# Editing a helical minibinder against 7,8-dihydroneopterin aldolase

How can two helices cover a surface where greasy side chains, charges of both signs and exposed backbone lie side by side? This site on 7,8-dihydroneopterin aldolase from Actinomycetota poses that problem for a 74-residue minibinder. All structures and outcomes here are computed by a structure prediction model, and nothing has been measured at the bench.

Target sequence: MTIELKSLVLFGHHGYLEEERRLGQRFLVDLWVDVDDDATSSDDIDETVDYRHLAGLVREVFAGPERLLLEGLAGEVVDRILERFAAVERVRVRVRKPDVVLDPPVEHAAVIVERARTA

Starting binder: SRIRRRIEELWEEYMKLSLEIYRLDMRLNEAIARAGDDEEILAEIEELREEIEELDEEIHEINAEIVRLKRRLQ

The predicted pose of the binder on its target:
Amino acid sequence: MTIELKSLVLFGHHGYLEEERRLGQRFLVDLWVDVDDDATSSDDIDETVDYRHLAGLVREVFAGPERLLLEGLAGEVVDRILERFAAVERVRVRVRKPDVVLDPPVEHAAVIVERARTA
Amino acid sequence: SRIRRRIEELWEEYMKLSLEIYRLDMRLNEAIARAGDDEEILAEIEELREEIEELDEEIHEINAEIVRLKRRLQ
């Protein structure tokens, strides 16, 4: 089973540029979480991977220490999801900066990190 | 310098616009979650998308101007 969050909206002070860390900008996060079907057989909401808990965890990462690089944010999200939810087998996250200042101009910059649980 | 002051002014406008779009994105996501087939909420969604598009165009212009002015400092 795959749980998807699309376009989770956050505001944060992450970035390589001093202005980005001082002023902040919006981020969009897309998340795909593969869950072991056997682990979801109990109907216990507290033990189930819940998209509200996933959204909260992403929010916690973005509210944490300022990061220079998007892959740091993305890696933290992936690692924390795998650590918190034993039923999760694979996580893919895309962190988008739609307001990025870049030469030449782009619509957005993004990092995609995908990680599977290791045996 | 006058160019450096202008760049800083553009960054301040950037932050204002990015924060405004963030708030509209939040409202858009909330409206989408409520909408179903409700025509009033679907109309609200369209209005929010249009407003976000206008502000996206503005912040893109600011970003391009920051880049142009930085080139002049080199």
């Amino acid at each position: 089973m795959t749980i998807e969050l699309k376009s989770l909206v956050l505001f944060g002070h992450h970035g390589y540029l001093e202005e980005e860390r001082r002023l902040g900008q919006r981020f969009l996060v897309d998340l795909w979480v593969d869950v072991d079907d056997d682990a979801t057989s109990s109907d216990d909401i507290d033990e189930t991977v819940d998209y509200r808990h996933l959204a909260g965890l992403v929010r916690e990462v973005f509210a944490g220490p300022e990061r220079l690089l998007l892959e740091g944010l993305a890696g933290e999200v992936v690692d924390r999801i795998l650590e918190r939810f034993a039923a999760v087998e694979r996580v893919r996250v895309r962190v988008r900066k739609p307001d990025v200042v870049l030469d030449p101009p782009v619509e957005h910059a993004a990092v995609i990190v995908e990680r599977a649980r290791t045996a | 310098s006058r160019i450096r002051r202008r760049i800083e002014e553009l960054w301040e406008e950037y932050m204002k616009l990015s924060l405004e779009i963030y708030r509209l994105d939040m409202r858009l996501n909330e409206a989408i979650a409520r909408a179903g087939d409700d025509e009033e909420i679907l109309a609200e969604i369209e209005e929010l998308r249009e407003e976000i598009e206008e502000l996206d165009e503005e912040i893109h212009e600011i970003n391009a101007e920051i880049v142009r002015l930085k080139r002049r400092l080199q």

Each mutant is built from the best design so far, the incumbent, and compared with it. Edited residues always belong to the binder.

## p.Trp11Phe

Can phenylalanine replace Trp11 of helix 1, which nestles against target Leu17, Glu19, Leu23 and Val101? Predicted affinity decreases sharply, and the edit is dropped. The mutant cannot be placed reliably on the target, so its contacts are unknown. The smaller ring may be unable to span this patch.

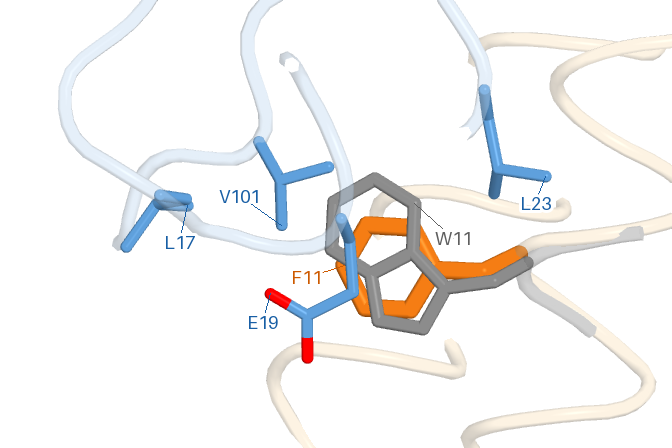
The p.Trp11Phe edit, with the old side chain gray, the new one orange, and target Leu17, Glu19, Leu23 and Val101 blue. Here and below, any dashes link polar atoms that lie close in one sampled model; the text goes by what most predictions agree on, which may be fewer bonds.

## p.Arg71Asn

What happens when Arg71 of helix 2, salt-bridged to target Asp103, becomes asparagine? Predicted binding is essentially unchanged, and the incumbent stays. Asn71 hydrogen-bonds to the same aspartate, suggesting that a charge is optional here.

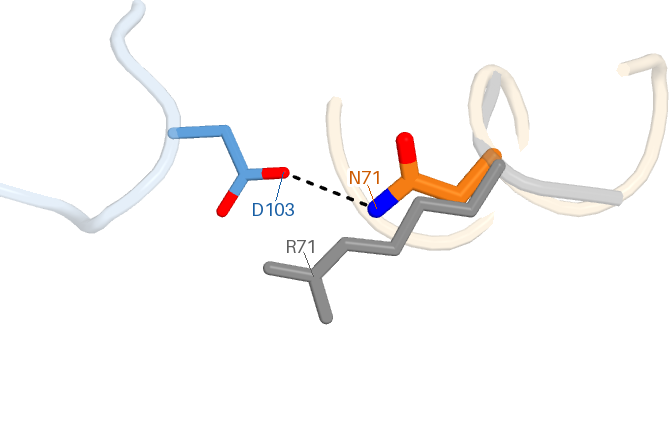
The p.Arg71Asn edit beside target Asp103.

## p.Tyr14Arg

Tyr14 of helix 1 lies against target Gln25, Asp99 and Val101, hydrogen-bonding to Gln25 and the Asp99 backbone. How does arginine compare? The modelled interface improves, and the edit is carried forward.

Arg14 keeps both hydrogen bonds and the packing against Asp99 and Val101. A positive charge near Asp99 may help, although no salt bridge appears. Some contacts elsewhere disappear, including binder Asp25's salt bridge to target Arg26, so the contacts alone do not explain the gain.

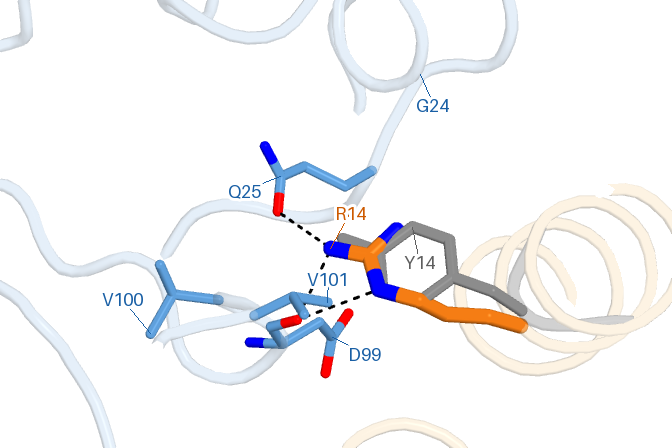
The p.Tyr14Arg edit with target Gln25, Asp99 and Val101.

## p.His60Asn

His60 of helix 2 only grazes target Pro98 and Glu107. What does asparagine do there? It is predicted to be harmless, but is not adopted. Asn60 makes no lasting contact, as befits a position at the rim.

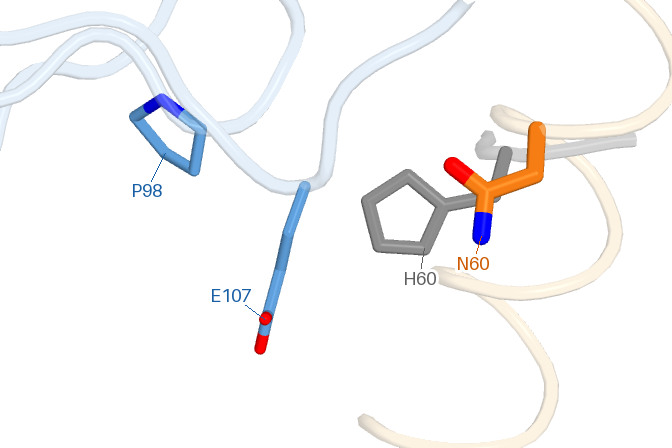
The p.His60Asn edit with target Pro98 and Glu107.

## p.Ser18Leu

Ser18 of helix 1 hydrogen-bonds to target Asp99 and the Arg26 backbone. What if it becomes leucine? Predicted affinity holds about level, and serine stays. Leu18 rests against target Gln25 and Asp99, so packing may compensate for the lost bonds.

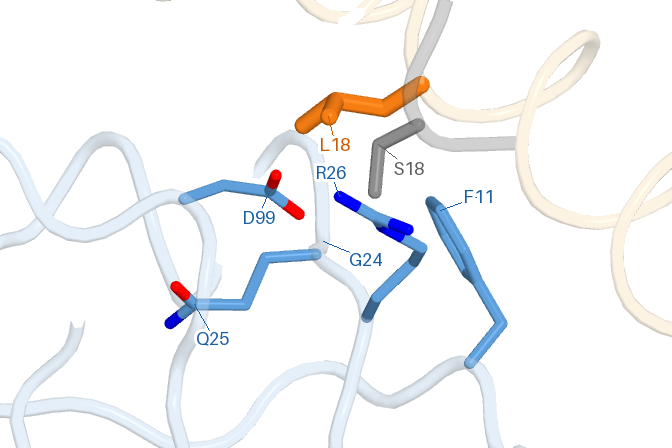
The p.Ser18Leu edit with target Gln25, Arg26 and Asp99.

## p.Glu8Leu

How does leucine fare in place of Glu8, which forms a salt bridge from helix 1 to target Arg22? The mutant underperforms in silico and is set aside. Leu8 scarcely reaches Arg22, and binder Arg14 loses its bond to target Gln25. The missing charge pair is the likely cause.

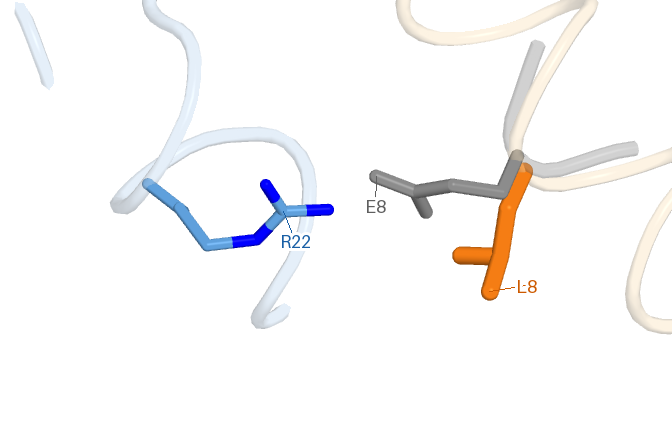
The p.Glu8Leu edit beside target Arg22.

## p.Ser18Glu/p.Ile66Ser

Ser18 bonds to target Asp99 and the Arg26 backbone, while Ile66 of helix 2 leans on target Val101. What follows when they become glutamate and serine, respectively? The modelled interface deteriorates severely, and neither edit is kept. No dependable binding arrangement emerges. Glu18 might repel Asp99 and Ser66 might leave Val101 uncovered, but their effects cannot be separated.

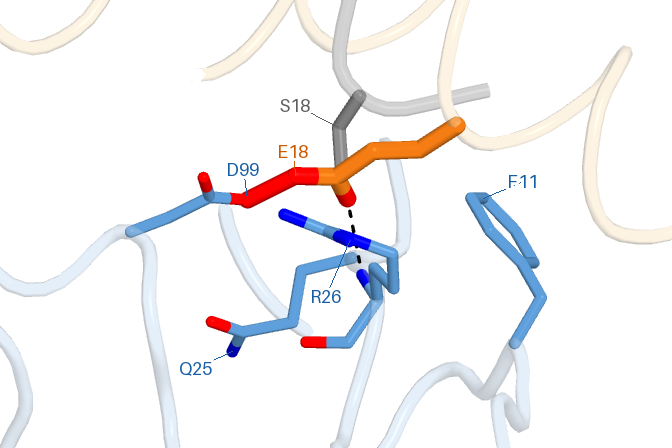
The p.Ser18Glu edit with target Phe11, Gln25, Arg26 and Asp99.

## p.Trp11Tyr/p.Ile59Lys

Trp11 now touches target Leu17, Glu19, Glu20 and Val101, and Ile59 of helix 2 touches target Asp99. What do tyrosine at 11 and lysine at 59 bring? Predicted binding is reduced, so the incumbent remains.

Tyr11 hydrogen-bonds to Glu19 but loses Leu17 and Glu20. Lys59 gains a salt bridge to Asp99 and a bond to the target's Pro98 backbone, yet sits near the like charge of target Arg26. Lost packing, repulsion or both may outweigh the new bonds.

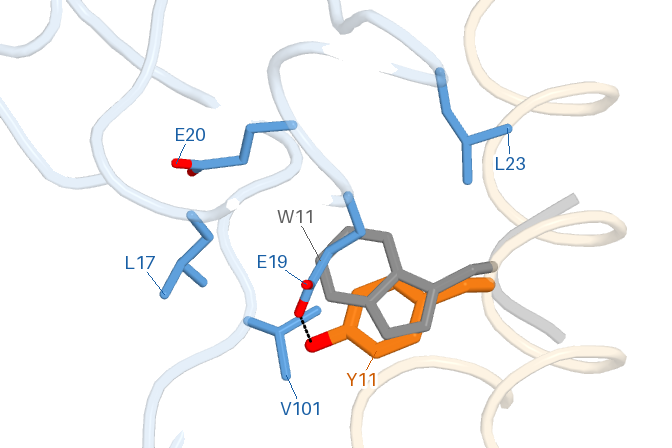
The p.Trp11Tyr edit with target Leu17, Glu19, Glu20 and Val101.

## p.Glu12Ile/p.His60Arg

Glu12 of helix 1 just brushes target Leu23, as binder His60 does target Pro98 and Glu107. What comes of isoleucine at 12 with arginine at 60? Predicted affinity increases, and both edits join the incumbent.

Ile12 settles against Leu23, Arg60 finds no steady partner, and binder Asp25 regains its salt bridge to target Arg26. The nonpolar pairing with Leu23 is a plausible reason, though neither edit is tested alone.

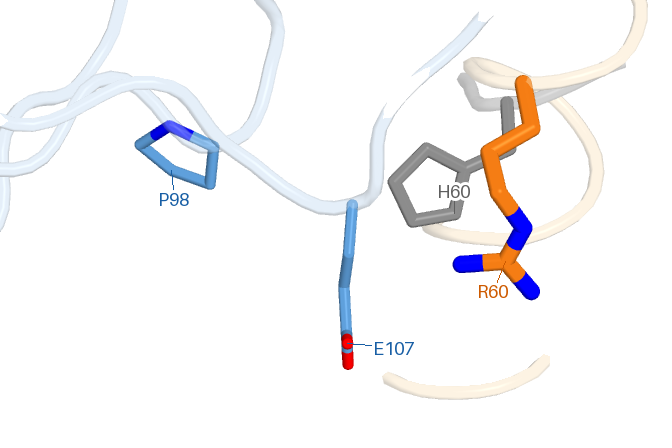
The p.His60Arg edit with target Pro98 and Glu107.

## p.Arg14Asn/p.Ile21Met

Arg14 engages target Gln25, Asp99 and Val101, while Ile21 of helix 1 rests on target Arg26. How do asparagine at 14 and methionine at 21 perform? Together they are predicted to be very harmful, and are discarded.

Asn14 hardly reaches Asp99 and Val101. Met21 still meets Arg26, but binder Asp56 loses its salt bridge to that residue. The shortened side chain at 14 is a natural suspect, though methionine may contribute.

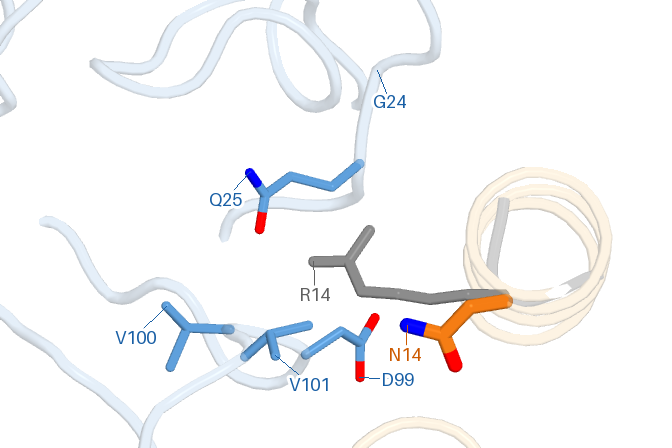
The p.Arg14Asn edit with target Gln25, Asp99 and Val101.

## p.Asp56Gln

Asp56 of helix 2 pairs with target Arg26 but also lies near target Asp99. What does neutral glutamine change? Predicted binding stays much the same, and aspartate is retained. Gln56 only skims Arg26, so lost attraction and relieved repulsion may cancel.

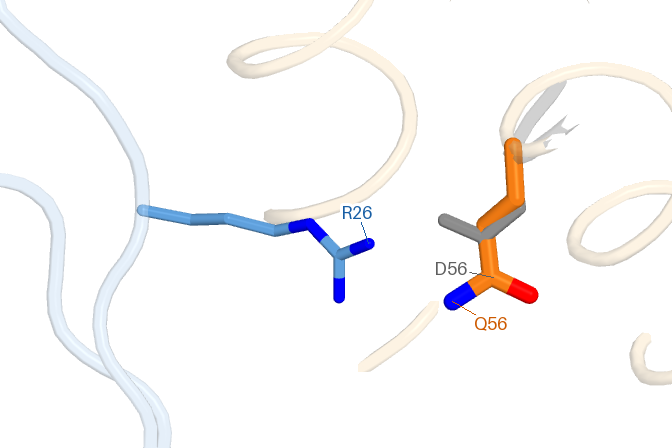
The p.Asp56Gln edit beside target Arg26.

## p.Ile21Gln

What if Ile21, lying against target Arg26, becomes polar glutamine? Predicted affinity decreases steeply, and the edit is rejected. Gln21 keeps the packing and even adds a hydrogen bond to Arg26, so the contacts do not explain the drop. Perhaps partly burying an amide costs more than that bond repays.

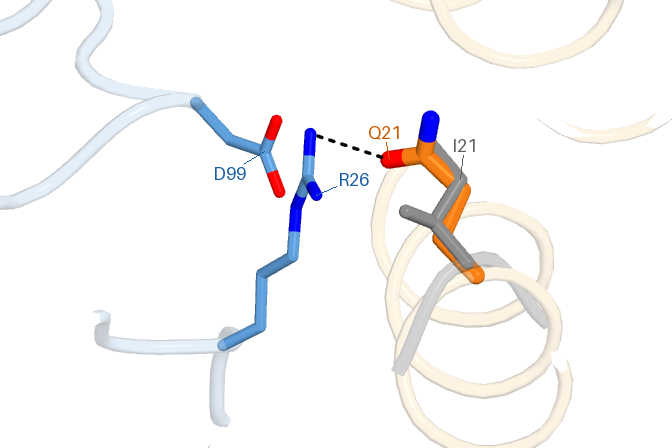
The p.Ile21Gln edit with target Arg26 and Asp99.

## p.Arg71His

Can histidine stand in for Arg71, the salt-bridge partner of target Asp103? The mutant roughly ties in silico, leaving the incumbent in place. His71 has only glancing contact with Asp103, again suggesting that this bridge contributes little.

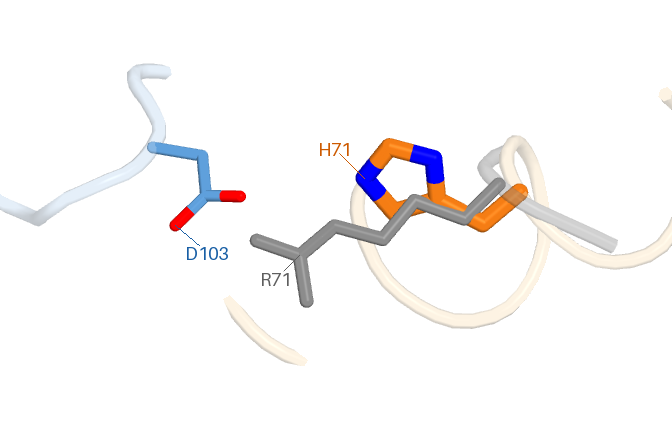
The p.Arg71His edit beside target Asp103.

## p.Glu8Tyr

How does tyrosine serve where Glu8 pairs with target Arg22? The modelled interface deteriorates, and glutamate stays. Tyr8 hydrogen-bonds to Arg22, while binder Asp25 loses its bridge to target Arg26. Taken with the leucine result, this suggests that negative charge matters at position 8.

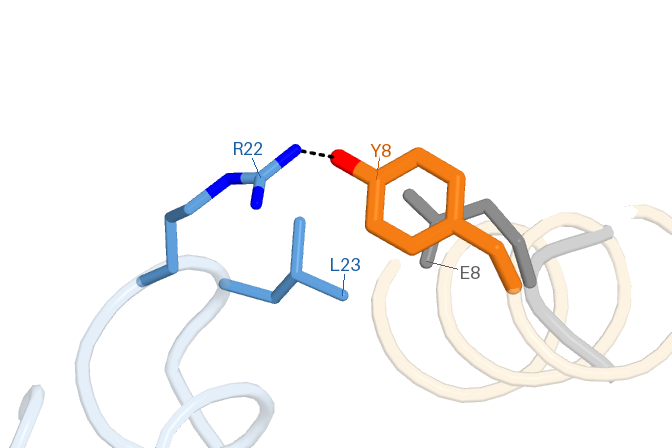
The p.Glu8Tyr edit with target Arg22 and Leu23.

## p.Asn63Glu

Asn63 of helix 2 hydrogen-bonds to the backbone of target Asp99 and Val100 and touches Val101. What is the effect of glutamate? It is predicted to be harmful and is not kept. Glu63 lies against Asp99 and Val101 but makes neither backbone bond. Losing the amide donor and bringing two acids together probably both count against it.

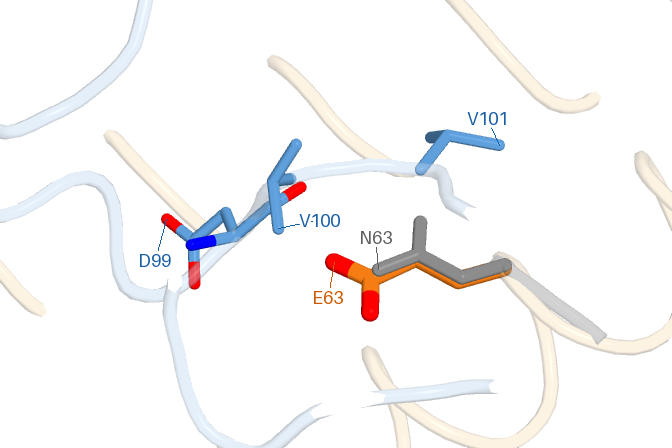
The p.Asn63Glu edit with target Asp99, Val100 and Val101.

## p.Ile21Leu

Does it matter if Ile21, resting on target Arg26, becomes its isomer leucine? This mutant outperforms the incumbent in silico and replaces it. Leu21 has the same partner, so the contacts offer no explanation. Its branching may fit Arg26's hydrocarbon stem better, and leucine generally favors helices more than isoleucine does.

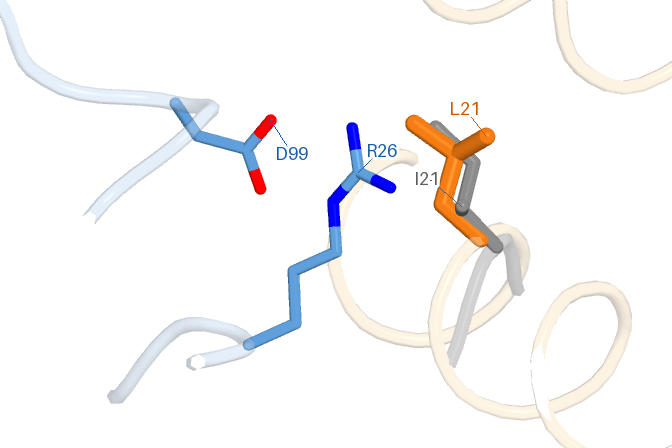
The p.Ile21Leu edit with target Arg26 and Asp99.

## p.Met15Arg

Met15 of helix 1 sits against target Leu23. What happens with arginine there? Predicted binding is about unchanged, and methionine remains. Arg15 preserves the packing and adds a hydrogen bond to the Leu23 backbone. Its long stem may substitute for methionine, with the extra bond bringing no clear benefit.

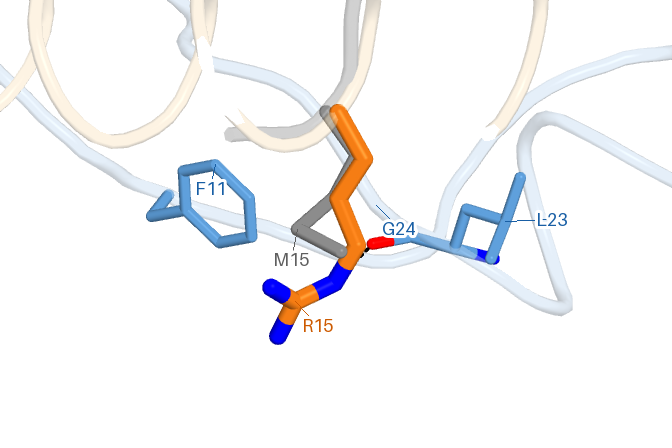
The p.Met15Arg edit with target Phe11, Leu23 and Gly24.

## p.Glu12Ile/p.Tyr14Arg/p.Ile21Leu/p.His60Arg

The best design overall carries these four edits. It far outperforms the starting binder in silico, and its interface is predicted with confidence.

Final binder: SRIRRRIEELWIERMKLSLELYRLDMRLNEAIARAGDDEEILAEIEELREEIEELDEEIREINAEIVRLKRRLQ

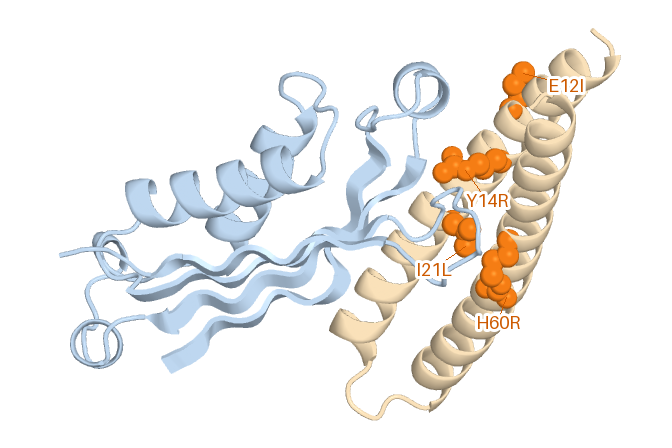
The final complex, with the target pale blue, the binder pale orange, and side chains that differ from the start as orange spheres.

## What this target wants from a binder

On binder helix 1, the predictions favor tryptophan at 11 to span target Leu17, Glu19 and Val101, and arginine at 14 to reach target Gln25 and Asp99. They also favor an acid at 8 facing target Arg22 and leucine at 21 against target Arg26. Binder Tyr22 covers target Val9, Leu10 and Phe11, but its importance is untested.

On helix 2, they favor asparagine at 63 for bonding to the target's loop backbone. Isoleucine at 12 and arginine at 60 are supported only as a pair, and neither is a steady contact in the final model. Positions 15, 56 and 71 tolerate the substitutions tried, and 18 accepts leucine.

The predictions argue against a smaller ring at 11, an uncharged residue at 8, glutamine at 21 and an acid at 63. They also disfavor the binder combinations Glu18 with Ser66, Tyr11 with Lys59, and Asn14 with Met21. On this surface, an added hydrogen bond or salt bridge is no guarantee of higher predicted affinity.